# Nanobody substitutions against a Methanolobus cupin

The binder, a nanobody, covered a surface of strands, loops and helices on a cupin domain-containing protein from Methanolobus. All structures and binding outcomes here were predicted from models of the complex, not measured.

Target sequence: MKALKNDLPKTMESKELITREAEWGDMHVGYETYKQDSEWEPLHKGLPDDLCQCPHWGYLLKGRMKVKYKDHEETVNAGEAYYMEPGHVPFMEAGTELVEFSPMKEYKETMEVINRNFDLIQAKK

Starting binder: QVQLVESGGGLVQAGGSLRLSCGASGTDIRFNNMGWYRQASGKQRELVASITLGGRTNYADSVKGRFTISRDNAKNTVYLQMNSLKPEDTAVYYCKALVVRGGAGFVYWGQGTQVTVSS

Backbone model:
């Protein structure tokens, strides 16, 4: 099974980002294009150590991604394949383009908390 | 662009049933939290039912045991089965999608479908 970027259906298109997603076997496949800086950190509250425990495997096609761990940080640059270990929070700079693979079970578990945190933040407004 | 289109509303006698549908485009409901809200004339919009991307459901107390939210991922459609309808269920029903991507959240609403329950 294979796809070009445009073979994957869009799941979000905004001035901030474009996402294209599929479920391949037990894996979430995300192709992400960042038009603006993206910061996930505020949405991780309530995860173990307030960090994402879903492992990610990917390749950075353009731009730069910073990955914060409990006691260190890592920078991924264009042209690098990466393994994002459990216990992370990513930050994508504007202009970043990547493809990322994640186990569907862990992805859904993380996104359940992420979505709940967004709702809680919106309710305070 | 994400769009949500509700259908299945109408006039029904008390005790009757309706099934609402929300067809989604520009996103895949498999990866999103989805919900039904309603707004009666002169009142604020309120949650009726929600379903998370992981399949967990939540219901307003006033509809528990009578309403069921479900989804069909292949049709990219969310349903609200409404049984034992009461006049107080009369409202415009709205589909909602929460799309959280890139550290940002986006909330989308449908245009709504009217449900009128006659006594």
């Amino acid at each position: 099974m294979k796809a070009l970027k445009n073979d994957l259906p869009k799941t979000m298109e905004s001035k901030e980002l474009i996402t294209r997603e599929a479920e391949w076997g037990d894996m979430h496949v995300g192709y992400e294009t960042y038009k603006q800086d993206s910061e996930w950190e505020p949405l991780h509250k309530g995860l173990p150590d307030d960090l994402c425990q879903c492992p990610h495997w990917g390749y950075l096609l353009k731009g730069r991604m910073k990955v914060k761990y409990k006691d260190h940080e890592e920078t991924v640059n264009a042209g690098e394949a990466y393994y994002m270990e459990p216990g992370h929070v990513p930050f994508m700079e504007a202009g970043t383009e990547l493809v990322e693979f994640s186990p569907m079970k862990e992805y859904k578990e993380t996104m359940e908390v992420i979505n709940r945190n967004f709702d809680l933040i919106q309710a305070k407004k | 662009q994400v769009q949500l289109v509700e259908s299945g509303g109408g006039l029904v006698q008390a005790g009757g049933s309706l099934r609402l549908s929300c067809g989604a485009s520009g996103t895949d409901i498999r990866f999103n939290n989805m919900g039904w809200y309603r707004q009666a004339s002169g009142k604020q919009r309120e949650l009726v039912a929600s379903i998370t991307l992981g399949g967990r459901t939540n219901y307003a107390d006033s509809v528990k045991g009578r309403f069921t939210i479900s989804r069909d991922n292949a049709k990219n459609t969310v349903y609200l089965q409404m049984n034992s309808l009461k006049p107080e269920d009369t409202a415009v029903y709205y589909c909602k999608a929460l799309v959280v991507r890139g550290g940002a959240g986006f909330v989308y609403w449908g245009q709504g479908t009217q449900v009128t329950v006659s006594s």

Numbering runs sequentially along each chain, without an antibody scheme. Initially, the binder's CDR1 loop reached both strand and helix residues of the target, CDR2 gathered around target Glu112, and CDR3 stretched from target Met12 to Phe118. Each variant carried one binder substitution and was compared with the parent, the best design up to that point.

## 1. Arginine in place of Phe31

Phe31, in CDR1, rested against target Glu21, Ala22, His28 and Met104. The arginine variant showed far poorer predicted binding and was dropped. It could not be placed reliably on the target. Despite the acidic neighbour, this site probably suited a flat, nonpolar ring better than a flexible, charged chain.

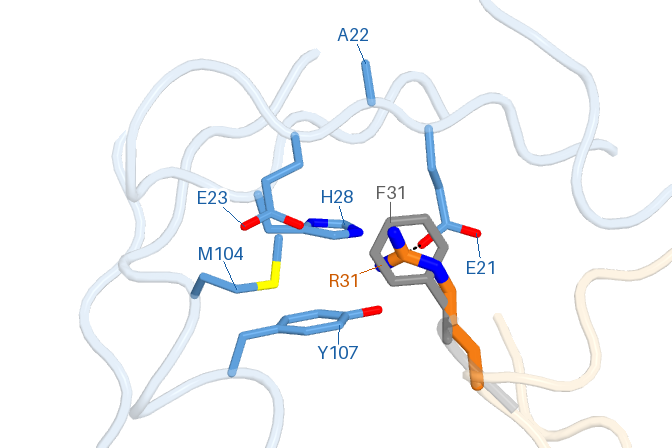
Arginine (orange) in place of binder Phe31 (gray), with target residues in blue, including Glu21, Ala22, His28 and Met104. Each close-up shows one of several predicted models, with close polar atoms joined by dashes; the text counts only contacts that most of the models share.

## 2. Arginine in place of Gly105

Gly105, in CDR3, only grazed target Phe118. The affinity prediction for arginine pointed sharply down, and the parent stayed. No dependable binding arrangement emerged, so crowding or lost backbone freedom could only be suspected.

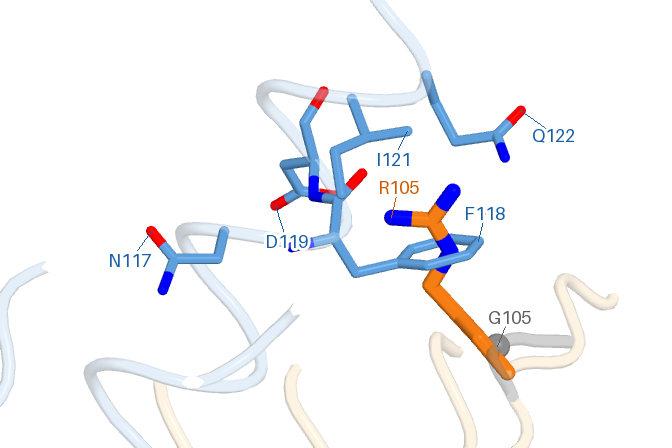
Arginine in place of binder Gly105, laid onto the parent's pose, near target Phe118, Asp119 and Gln122.

## 3. Aspartate in place of Asn33

Asn33, in CDR1, lay against the target's helical Asn115. With aspartate introduced, predicted affinity rose, and this variant became the parent. Asp33 kept the contact and added a hydrogen bond to Asn115. Binder Lys96 also gained a salt bridge to target Asp119, and binder Phe31 reached target Glu23. Firmer polar anchoring to the helix probably helped.

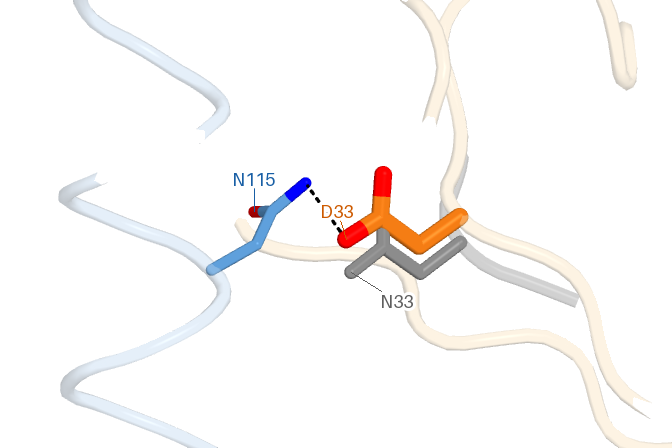
Aspartate in place of binder Asn33, beside target Asn115.

## 4. Valine in place of Gly103

Gly103, in CDR3, brushed target Glu39, Trp40 and Leu43. Modelled binding worsened greatly with valine, which was discarded. Val103 pressed against Glu39, but binder Thr27 lost its hydrogen bond and packing with target Thr11, and binder Val100 left target Ile114. A side chain here may have shifted the binder's seating.

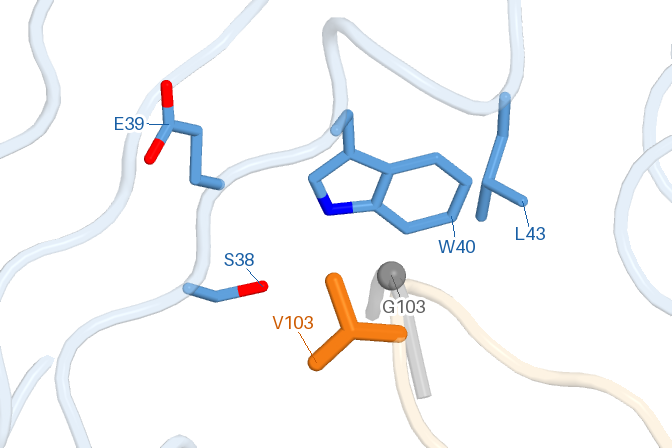
Valine in place of binder Gly103, near target Glu39, Trp40 and Leu43.

## 5. Proline in place of Val107

Val107, in CDR3, made marginal contact with target Phe118. The proline variant showed poorer predicted binding and was not kept. Pro107 had no lasting partner. Binder Gly102 gained a backbone hydrogen bond to target Glu39, but binder Thr27 and Phe106 lost target Thr11 and Met12, respectively. Proline's constrained backbone may have reshaped the loop.

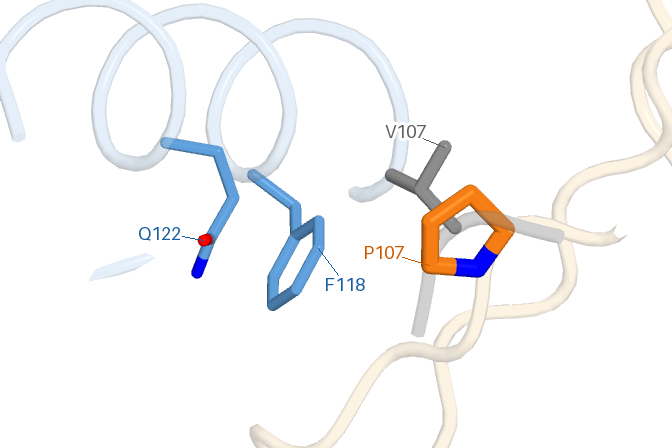
Proline in place of binder Val107, near target Phe118 and Gln122.

## 6. Glutamine in place of Asp33

Asp33 touched and hydrogen-bonded to target Asn115. The affinity prediction for glutamine was essentially flat, so the parent retained aspartate. The longer Gln33 still lay against Asn115 but hydrogen-bonded to target Asp119 instead. This suggested that a hydrogen bond to the helix mattered more than negative charge.

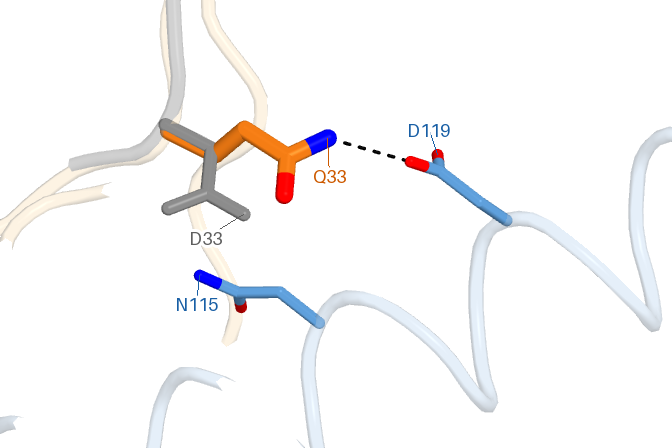
Glutamine in place of binder Asp33, beside target Asn115 and Asp119.

## 7. Serine in place of Arg101

Arg101, in CDR3, lay along target Met12 and Thr19 and formed a salt bridge with Glu21. With serine introduced, predicted affinity fell, and arginine stayed. Ser101 only skimmed target Met12, Leu17, Thr19 and Trp40. It probably lacked both the reach to cover the strands and the charge to pair with Glu21.

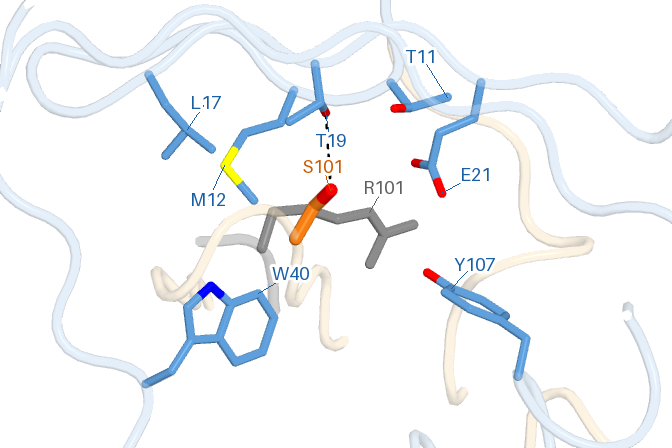
Serine in place of binder Arg101, near target Met12, Thr19 and Glu21.

## 8. Isoleucine in place of Ala104

Ala104, in CDR3, had no consistent contact with the target. Modelled binding improved with isoleucine, which joined Asp33 in the new parent. Ile104 settled against target Glu16, Gln36 and Glu39, probably covering the carbon portions of these polar loop residues. Binder Gly102 gained a backbone hydrogen bond to Glu39 and binder Phe106 reached target Leu17, although binder Val100 lost target Ile114.

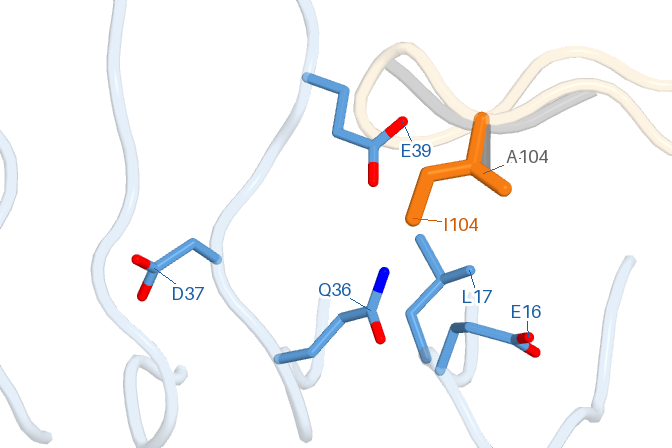
Isoleucine in place of binder Ala104, near target Glu16, Gln36 and Glu39.

## 9. Aspartate in place of Gly102

Gly102, in CDR3, shared a main-chain hydrogen bond with target Glu39. The aspartate variant showed much poorer predicted binding and was set aside. Asp102 hydrogen-bonded to target Tyr34 and touched Trp40, but sat near the like charge of Glu32. Both Gly102's bond and binder Ile104's contact with Glu39 disappeared, suggesting that the side chain displaced the loop.

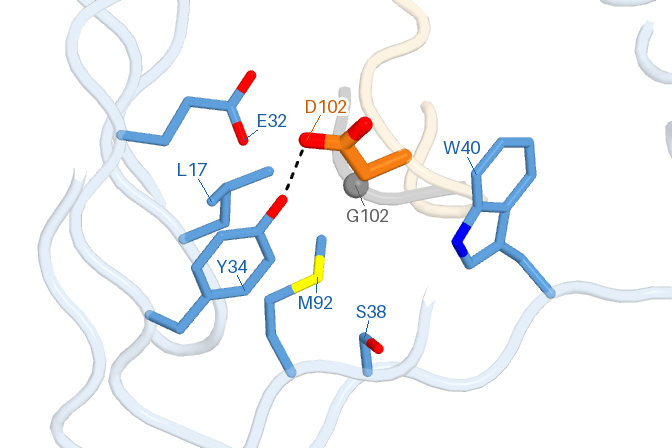
Aspartate in place of binder Gly102, near target Glu32, Tyr34 and Trp40.

## 10. Alanine in place of Val100

Val100, in CDR3, leaned on target Phe118. The affinity prediction dropped steeply with alanine, leaving the parent unchanged. Ala100 still touched Phe118, and its backbone hydrogen-bonded to target Asn115. Among other shifts, binder Arg101 traded packing on target Leu17 and Glu21 for Trp40. Valine's bulk may have held the loop in position against the helix.

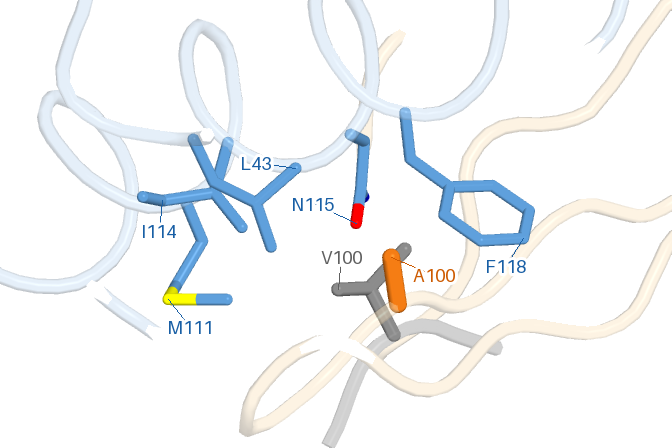
Alanine in place of binder Val100, near target Ile114, Asn115 and Phe118.

## 11. Asparagine in place of Gly102

The parent's Gly102 bonded to target Glu39 backbone to backbone. With asparagine introduced, predicted affinity fell a long way, and glycine stayed. Asn102 hydrogen-bonded to target Glu32 and Tyr34 and touched Leu17 and Trp40. As with aspartate, binder positions 102 and 104 lost Glu39, and binder Phe106 lost target Glu16. Since asparagine is neutral, loop displacement explained both results better than charge repulsion alone.

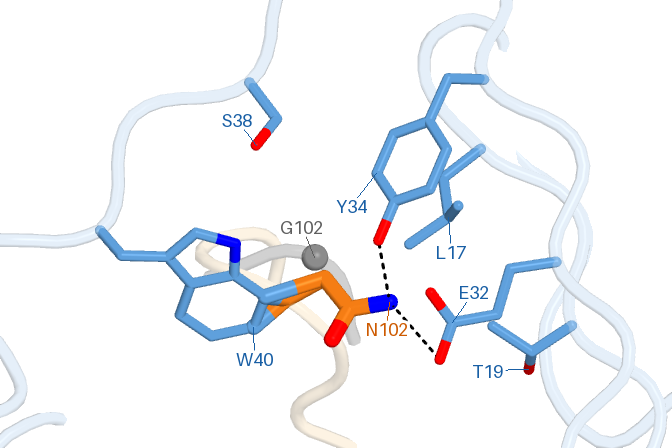
Asparagine in place of binder Gly102, near target Glu32, Tyr34 and Trp40.

## 12. Tyrosine in place of Gly103

Gly103 lightly touched target Glu39, Trp40 and Leu43. Modelled binding became far worse with tyrosine, which was not adopted. The ring made only glancing contact with Glu39 and Leu43, while binder Gly102 and Ile104 both lost Glu39. The added bulk apparently disturbed its neighbours without finding a pocket.

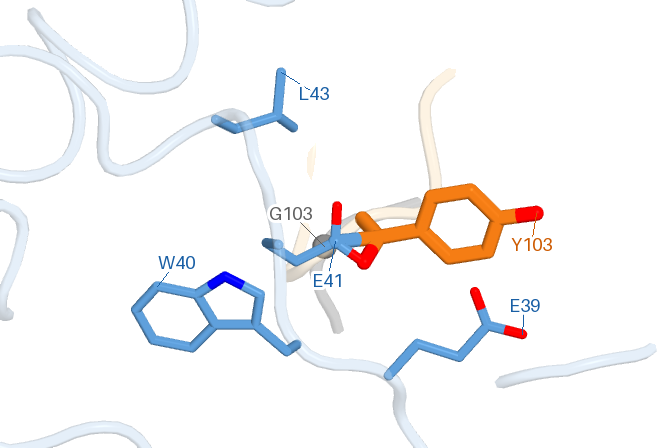
Tyrosine in place of binder Gly103, near target Glu39, Trp40 and Leu43.

## 13. Tryptophan in place of Gly103

Gly103 sat at the edge of target Glu39, Trp40 and Leu43. The tryptophan variant showed far poorer predicted binding, so glycine remained. The model gave no trustworthy placement. Together with valine and tyrosine, this suggested too little room, or a backbone shape that favoured glycine.

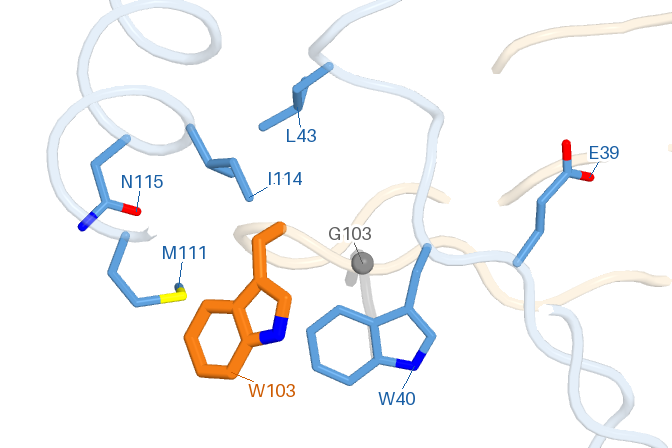
Tryptophan in place of binder Gly103, near target Glu39, Trp40 and Leu43.

## 14. Tryptophan in place of Tyr108

Tyr108, in CDR3, rested on target Met12. The affinity prediction for tryptophan pointed down, and tyrosine was retained. Trp108 also touched Met12, and binder Val100 regained target Ile114, so the contacts did not explain the decline.

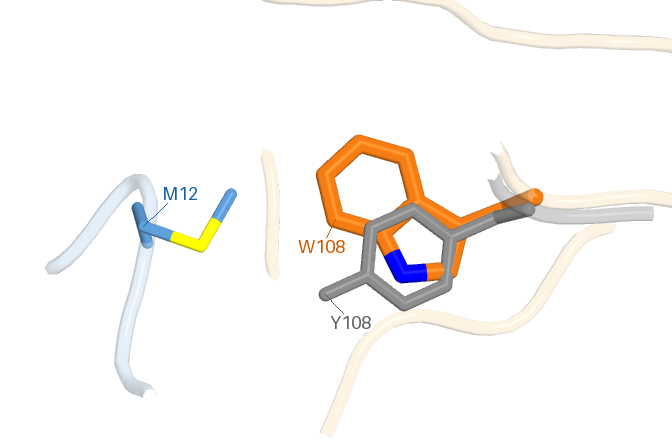
Tryptophan in place of binder Tyr108, beside target Met12.

## 15. Leucine in place of Phe106

Phe106, in CDR3, covered target Met12, Ser14, Glu16 and Leu17. With leucine introduced, predicted affinity fell, and the parent stood. Leu106 reached only Met12, and binder Tyr108 lost that same residue. Nonpolar character alone seemed insufficient without the breadth of the ring.

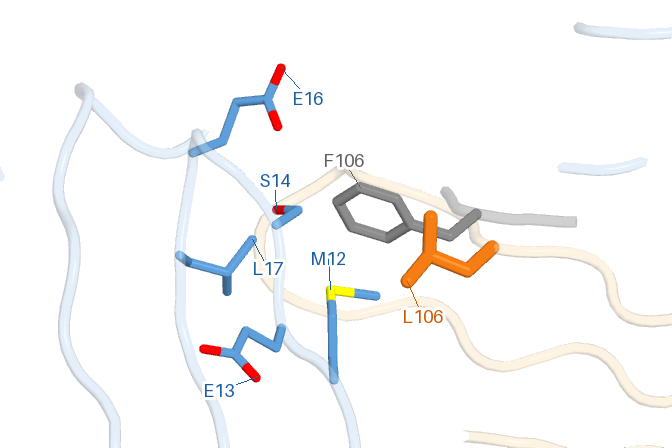
Leucine in place of binder Phe106, near target Met12, Ser14, Glu16 and Leu17.

## What the predictions favoured

The best design was variant 8, with aspartate in place of Asn33 and isoleucine in place of Ala104. Its modelled interface was confident, and its predicted binding was far better than that of the starting binder.

Final binder: QVQLVESGGGLVQAGGSLRLSCGASGTDIRFNDMGWYRQASGKQRELVASITLGGRTNYADSVKGRFTISRDNAKNTVYLQMNSLKPEDTAVYYCKALVVRGGIGFVYWGQGTQVTVSS

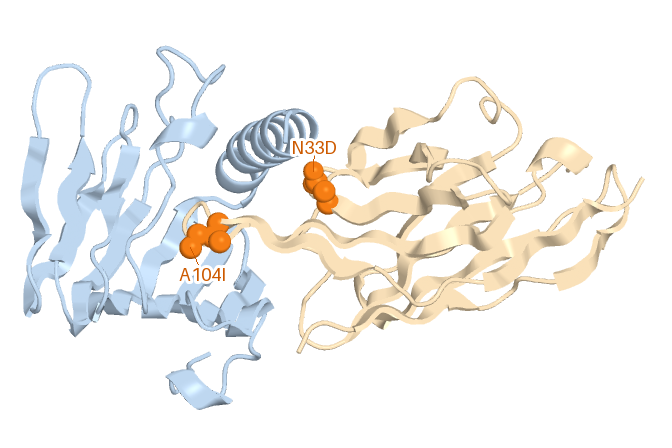
The final complex, with the target pale blue, the binder pale orange and the substituted Asp33 and Ile104 side chains as orange spheres.

On the target's strands, the predictions favoured broad aromatic rings at binder positions 31 and 106, tyrosine over tryptophan at 108, and a long, positive Arg101 paired with target Glu21. Against the helix, they favoured aspartate or glutamine hydrogen-bonding from binder position 33, and Val100 on target Phe118. The target's loops suited a larger nonpolar side chain at binder position 104.

The binder's Thr52, Leu53, Gly54 and Arg56 around target Glu112, its Thr27 bond to target Thr11, and its Arg30 and Lys96 salt bridges also carried the modelled interface, but were never substituted.

The predictions argued against shrinking binder residues 100, 101 or 106, placing arginine at 31 or proline at 107, and replacing the glycines at 102, 103 and 105, although only arginine was tried at 105. New contacts were generally a poor trade when they cost CDR3 its existing fit.